Client: What is the target?

Consultant: An AAA family ATPase from Terriglobia, possibly just one domain of it.

Client: Here is its sequence: MAEAVIFVGLPGSGKTTYFQEHFAATHEHVSRDVQQSTAREAALIDECLRSGRSFVVDNTNATRAVRALYIRRAKAAGFRILSYFFDTPARTAIGRNNHRKDKRRIPVPAILKAAKHLEPPSLDEGIDEIETIRPEPDSDRETFTQPAS

And here is the starting minibinder: QFSEEVREMLEELLKILKFDMTRPKNEEQFEEAKENQYRILKDMLEYVDFKDEKEKELFKEEFEKKLKELEKEFKKRHQ

Modelled complex:
């Protein structure tokens, strides 16, 4: 059965690394960073839904309203719907982001706004399974000096 | 005298500051953590929509006041 996988998590929470390690061989990568436009992102999703190809939506996906856009279409296409919740504290995400030296760095106020509005995924959204991904215990002790990679 | 959004951001920033500045175990780690906090402050000052320069100055003052308190506490614990 084809699956639509919805990542939920702050910038800097490790979503794309997790995609590369666990999904890249079997799932299309839907991401604002990769497609660089909402239109191209939507077109890739439409193609996956039409062809029965599994995909991961690797964006913040912070709110139920945003997730409902994906869930409704994927359910109509007969997809199984999974969500991976990257339960990373805001300060950890900020620490990783703050050590970035390239264009990918996100302004800290934007991360704080995302954290304030973050709605954890719930089965009552029509999600079939939820997996919660947490940082290692004690990773917080080292965020003050660790570069984001 | 902060707008609601700016006040909430300051509150979160001060929580992060306290958490990060109470974990260093030596002066070298403390200075590194302090440098990281100033990078965060720079980002806040650049990207937050302050209503005026007074609000921005007060925001910076609150951050620096808290940092000085934490530095004093660190020196007591480790000297």
């Amino acid at each position: 059965m084809a699956e639509a996988v919805i990542f939920v998590g702050l910038p800097g929470s490790g979503k794309t690394t997790y995609f590369q390690e666990h999904f890249a061989a079997t799932h299309e990568h839907v991401s604002r960073d990769v497609q660089q436009s909402t239109a191209r992102e939507a077109a890739l999703i439409d193609e996956c839904l039409r062809s029965g190809r599994s995909f991961v939506v690797d964006n913040t996906n912070a709110t139920r309203a945003v997730r409902a856009l994906y869930i409704r279409r994927a359910k109509a296409a007969g997809f199984r719907i999974l969500s991976y919740f990257f339960d990373t504290p805001a300060r950890t995400a900020i620490g990783r982001n703050n050590h970035r030296k390239d264009k990918r760095r996100i302004p800290v106020p934007a991360i704080l706004k995302a954290a304030k509005h973050l709605e954890p995924p719930s089965l009552d959204e029509g999600i079939d399974e939820i997996e919660t991904i947490r940082p290692e215990p004690d990773s917080d002790r080292e965020t003050f000096t660790q570069p984001a990679s | 005298q902060f707008s609601e959004e700016v006040r909430e951001m300051l509150e979160e920033l001060l929580k992060i500051l306290k958490f990060d500045m109470t974990r260093p175990k030596n002066e070298e780690q403390f200075e590194e953590a302090k440098e990281n906090q100033y990078r965060i402050l720079k980002d806040m000052l650049e990207y937050v929509d302050f209503k005026d320069e007074k609000e921005k100055e007060l925001f910076k003052e609150e951050f620096e006041k808290k940092l000085k308190e934490l530095e004093k506490e660190f020196k007591k614990r480790h000297q």

Where is the site?

Consultant: The binder's two helices lie against target residues from R91 to K116, including the R105–P107 loop, and a stretch around D140–T145. Residues numbered above 79 are always the target's, and the rest are the binder's. All structures and outcomes here come from computation, with no affinity measured.

Client: The first candidate carries D20I and E32M.

Consultant: That is a predicted gain, and it becomes the baseline. On helix 1, D20 only grazes R91, whereas I20 rests on T143. On helix 2, M32 keeps the glutamate's contact with T145 and adds F144. Nonpolar side chains plausibly suit this aromatic patch, though neither substitution can be credited alone.

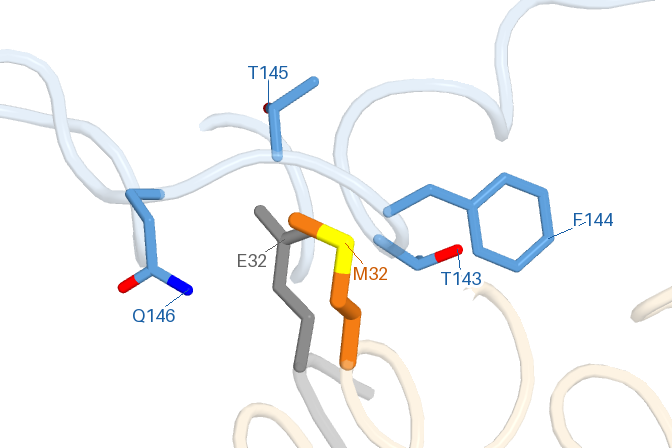
E32M beside target T143–Q146, with the old side chain gray, the new one orange and target residues blue. Here and below, any dashes link polar atoms that lie close in one sampled model; a bond that most other predictions lack is treated as absent in the text.

Client: What about M32E with D43E?

Consultant: Predicted affinity decreases sharply, and no reliable pose emerges. The baseline's M32 covers F144, while D43 lies against P107 and V108 and hydrogen-bonds to the V108 backbone. Glutamate restores a charge at 32 and may be too long at 43.

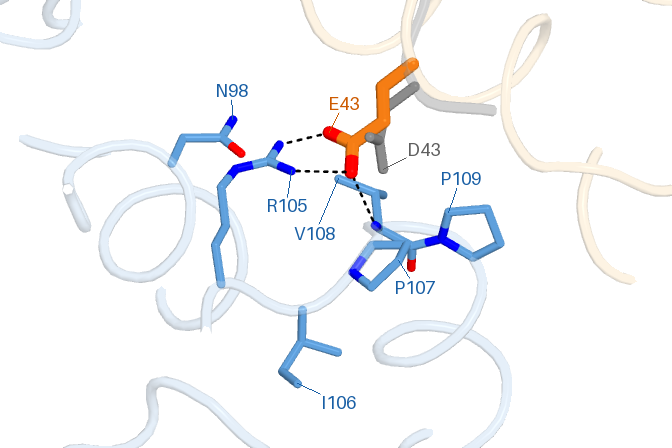
D43E beside target N98 and R105–P109.

Client: And Q29E with Y47H?

Consultant: The pair is predicted to stabilize the complex and joins the baseline. Q29 touches F144; E29 also reaches T145 and forms a salt bridge with R141. H47 sits on P107 and P109 as tyrosine does. The new charge pairing is the likelier explanation, though it is not isolated.

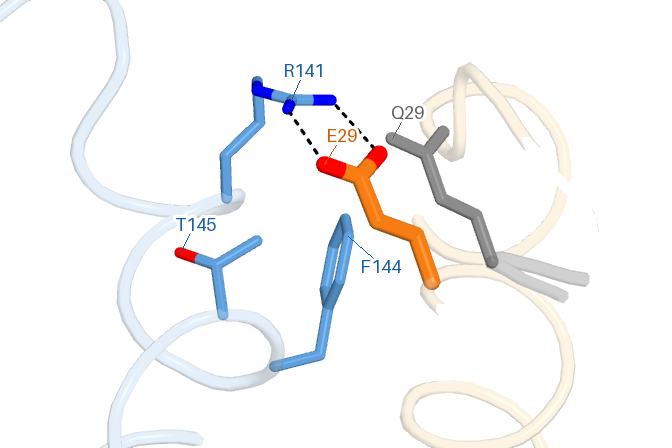
Q29E with target R141, F144 and T145.

Client: Next, M9D and D43N.

Consultant: They are predicted to be neutral, so the baseline stands. D9 trades methionine's contacts with P109 and K113 for L112. N43 keeps aspartate's contacts and adds a hydrogen bond to the I106 backbone, which suggests that shape matters more than charge there.

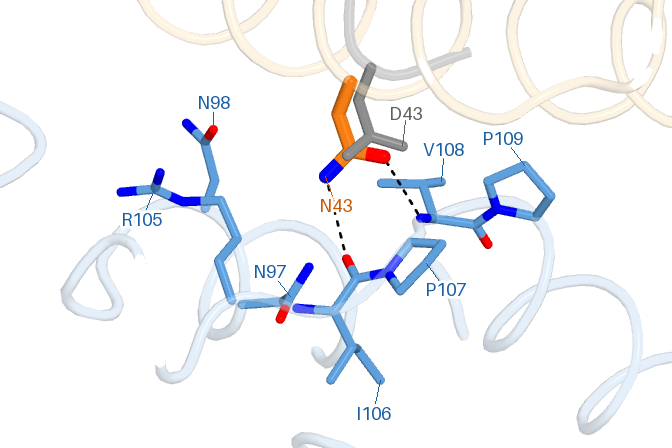
D43N near target N97, N98 and R105–P109.

Client: How does A33G with D43F fare?

Consultant: It gives a large predicted loss, with no dependable placement. Glycine removes the methyl group that meets F144 and tends to weaken helices. Phenylalanine cannot make D43's hydrogen bond to V108.

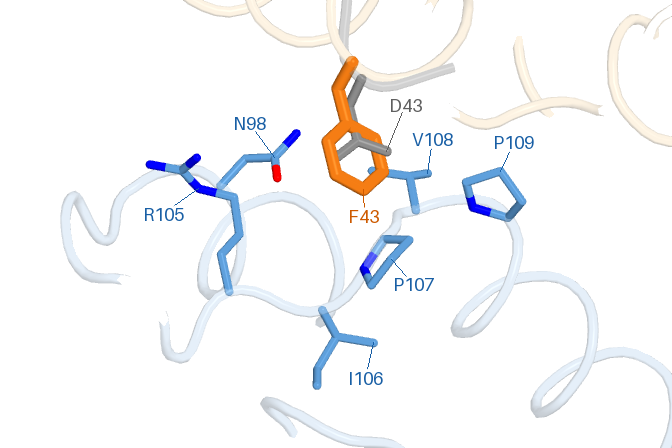
D43F laid onto the baseline pose, beside target N98 and R105–P109.

Client: I40Y and D43V?

Consultant: These are predicted to be strongly deleterious, and the binder's position becomes uncertain. I40 nestles among I94, N98 and V108, where tyrosine may be too bulky. Valine at 43 has no polar group for the target's backbone.

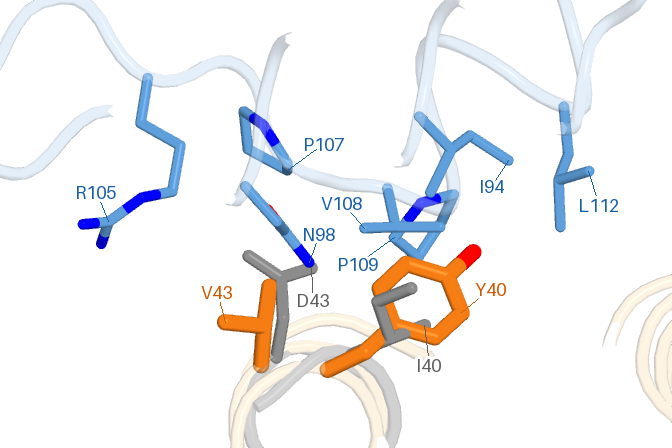
I40Y and D43V overlaid on the baseline pose, near target I94, N98 and V108.

Client: Take F19Q, R23G, R39I and D43M together.

Consultant: Predicted affinity decreases steeply, without a trustworthy pose. F19 normally lies on R91 and D140, R23 contacts R141 and F144, and R39 just brushes N98 and H99. Methionine also gives up the polar tip at 43, but blame cannot be apportioned.

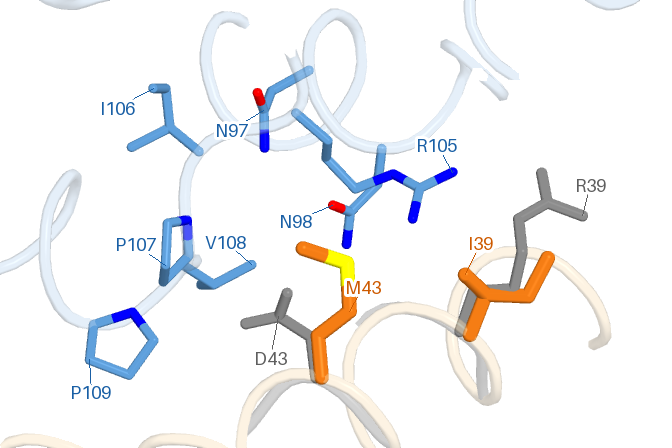
D43M and R39I placed on the baseline pose, near target N97, N98 and R105–P109.

Client: What do P24E and I40T do?

Consultant: Predicted affinity is essentially unchanged, and neither is kept. In the binder's loop, E24 exchanges proline's contact with F144 for a salt bridge to R141. T40 retains I94, loses V108 and hydrogen-bonds to N98. New polar contacts may offset the lost packing.

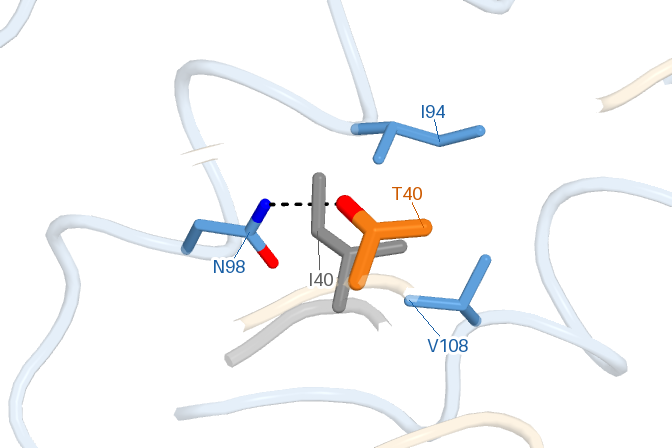
I40T among target I94, N98 and V108.

Client: Consider I20T, E29Q, I40F and V48I.

Consultant: The set is predicted to destabilize the complex greatly, leaving no credible pose. It makes position 20 polar beside D140 and F144, removes the charge paired with R141, and enlarges residue 48 next to P109. Like tyrosine, F40 may crowd the space by I94.

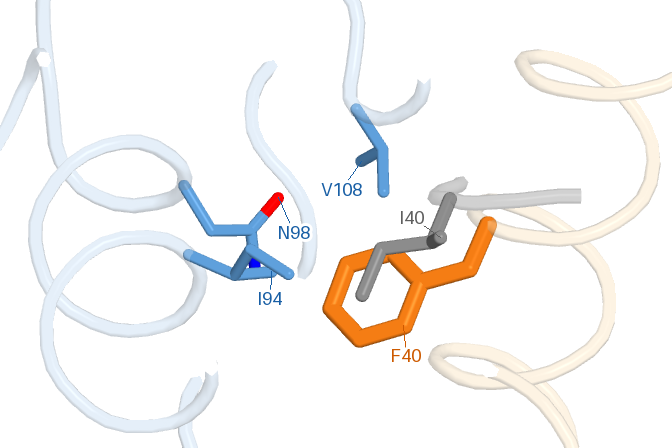
I40F with target I94, N98 and V108.

Client: And P24I, M32W, A33I and H47W?

Consultant: A predicted loss, though a more moderate one. I24 lacks proline's contact with F144, and W32 leaves F144 and T145 for P147. I33 adds T145, while W47 keeps both target prolines. Poorer coverage of F144 may be responsible.

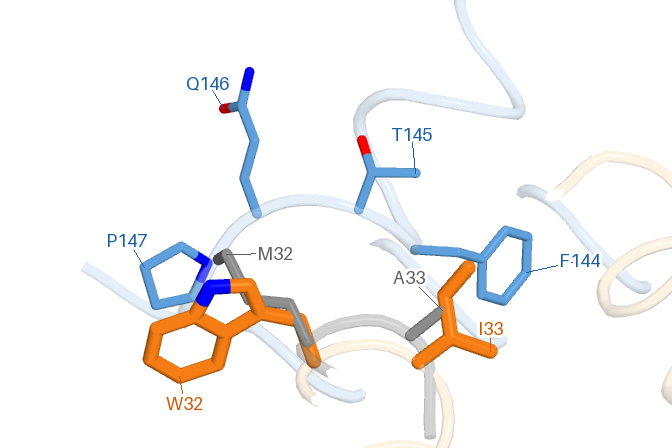
M32W and A33I along target F144–P147.

Client: How about I20F with D43G?

Consultant: Here the predicted loss is large. F20 keeps F144 and swaps D140 for R91, while M32 slips off F144. G43 merely skims P109, without aspartate's packing or its hydrogen bond to V108. Losing that anchor is a likely contributor.

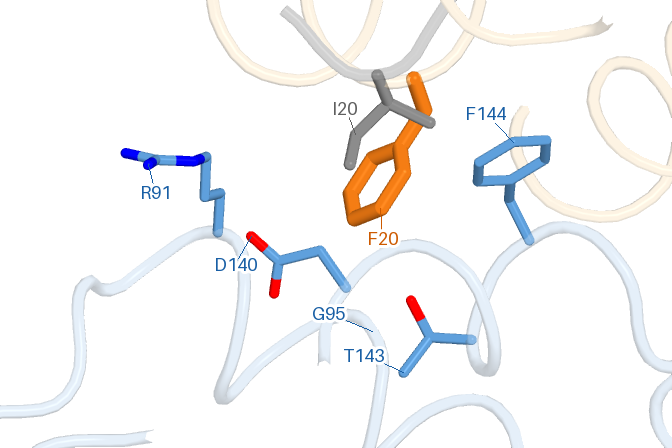
I20F near target R91, D140, T143 and F144.

Client: D43N paired with M44Q?

Consultant: That is predicted to be highly deleterious, with no reliable pose. M44 lies on the nonpolar V108, P109 and L112, a poor setting for an amide. Since N43 appears in a neutral candidate, glutamine is the main suspect.

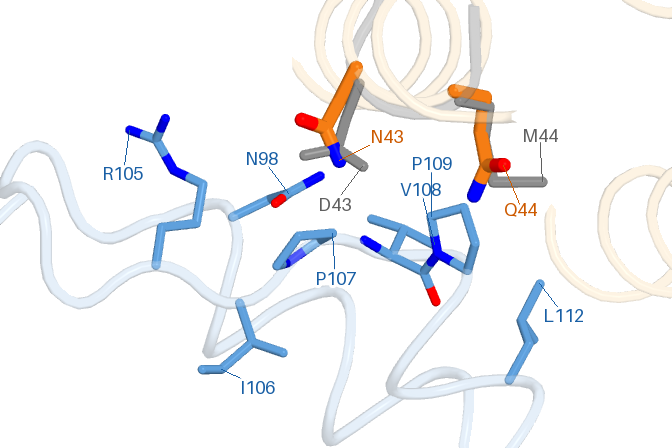
D43N and M44Q set on the baseline pose, beside target R105–P109 and L112.

Client: What happens with E8M and F19W?

Consultant: The prediction is neutral, so the baseline stays. M8 replaces a salt bridge to K116 with simple packing. W19 stays on R91 and hydrogen-bonds to D140 instead of just touching it. Either both positions are tolerant or the effects cancel.

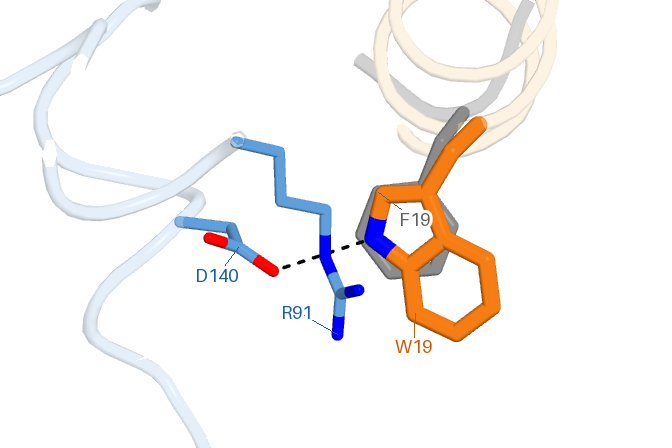
F19W with target R91 and D140.

Client: Now F19Y, D43E, M44F and H47Y.

Consultant: Predicted affinity decreases substantially. Y19 keeps R91 but loses D140, F44 matches methionine's contacts, and Y47 shifts from P107 toward A110. E43 retains the V108 hydrogen bond and gains a salt bridge with R105, but no longer packs against V108. Helix 1 loses its contacts with K113, perhaps because the longer glutamate displaces the binder.

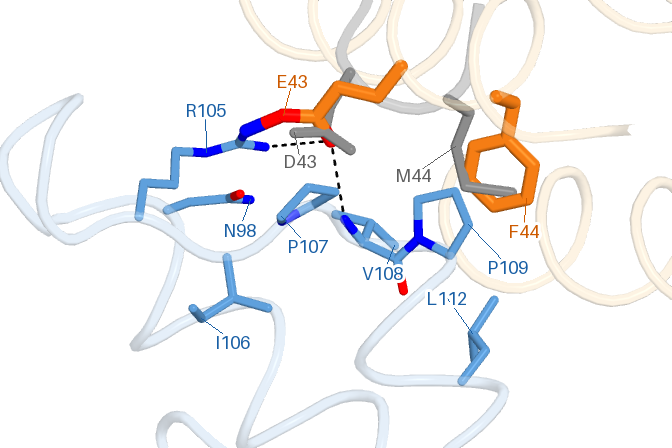
D43E and M44F beside target R105–P109 and L112.

Client: And F19Y, E29Q, D43E and H47Y?

Consultant: A large predicted loss, with no settled placement. Positions 29 and 47 revert to their starting residues, which forfeits the R141 salt bridge. Glutamate again replaces the shorter aspartate against V108, a recurring suspect.

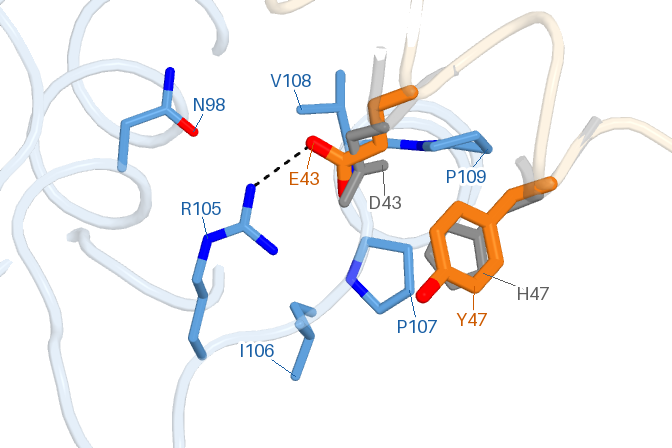
D43E and H47Y near target N98 and R105–P109.

Client: What of E8N with E29L?

Consultant: They are predicted to destabilize the complex. Neither can keep its salt bridge: N8 hardly reaches K116, and L29 only grazes T145. R23 and M32 also leave F144. With M8 apparently tolerated, position 29 seems the likelier cause.

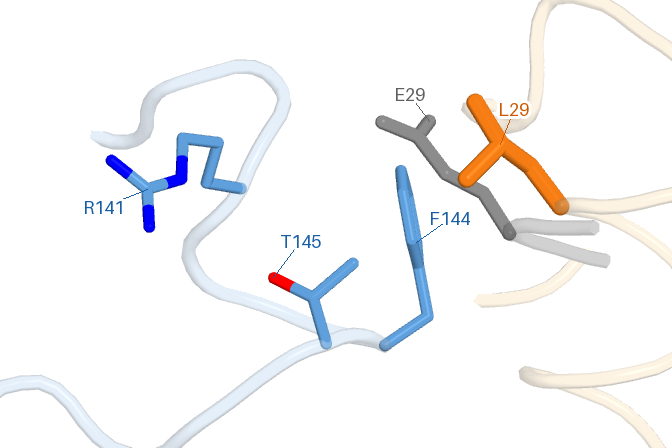
E29L by target R141, F144 and T145.

Client: Then F19Y, E35K, D43N and M44F?

Consultant: This combination is predicted to be beneficial and becomes the baseline. Y19 adds a hydrogen bond to R91, N43 engages the backbone of both I106 and V108, and F44 covers V108, P109 and L112. Position 35 makes no lasting contact before or after, and M32 moves from F144 toward P147. Y19 and F44 also appear in a large predicted loss alongside E43 and Y47, so their value seems to depend on their partners.

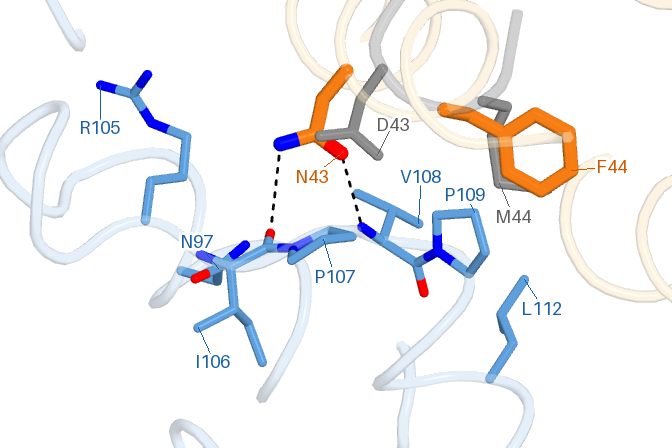
D43N and M44F against target R105–P109 and L112.

Client: What about M32F and H47L?

Consultant: Predicted affinity decreases markedly. F32 adds F144 to methionine's contacts with T145–P147, but L47 keeps only P107, and M9 comes away from P109, L112 and K113. The loosening around P109 may outweigh the extra aromatic contact.

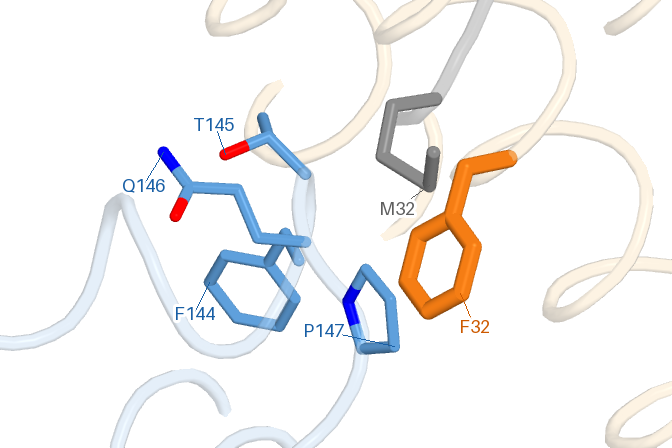
M32F along target F144–P147.

Client: Which design is best overall?

Consultant: The one carrying F19Y, D20I, Q29E, E32M, E35K, D43N, M44F and Y47H. It has a confidently modelled interface and a large predicted gain over the start.

Its sequence is: QFSEEVREMLEELLKILKYIMTRPKNEEEFEMAKKNQYRILKNFLEHVDFKDEKEKELFKEEFEKKLKELEKEFKKRHQ

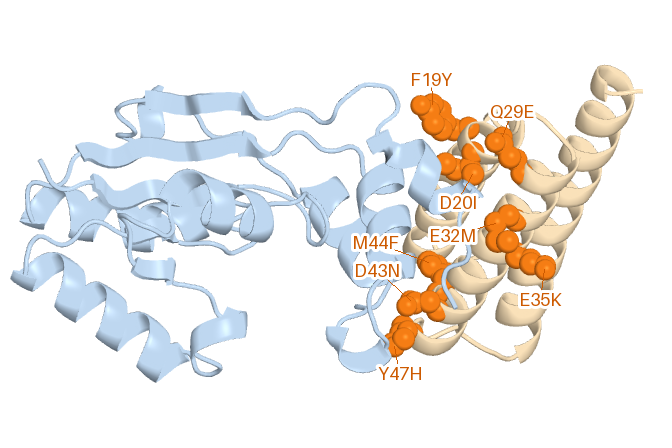
The final complex, with the target pale blue, the binder pale orange and substituted side chains as orange spheres.

Client: So what does this target want from a binder?

Consultant: The predictions favor a short polar side chain at binder position 43, asparagine or aspartate, bonded to the target's backbone at V108. Around it they favor methionine or phenylalanine at 44, a compact residue such as isoleucine at 40, and histidine at 47 over the target's prolines. Near F144 they favor isoleucine at 20 and methionine at 32, with glutamate at 29 to meet R141. An aromatic residue at 19 suits R91.

They disfavor glutamate, glycine or nonpolar residues at 43, aromatics at 40 or 32, glutamine at 44, and losing the charge at 29. Every candidate combines substitutions, so these preferences are inferences from whole designs.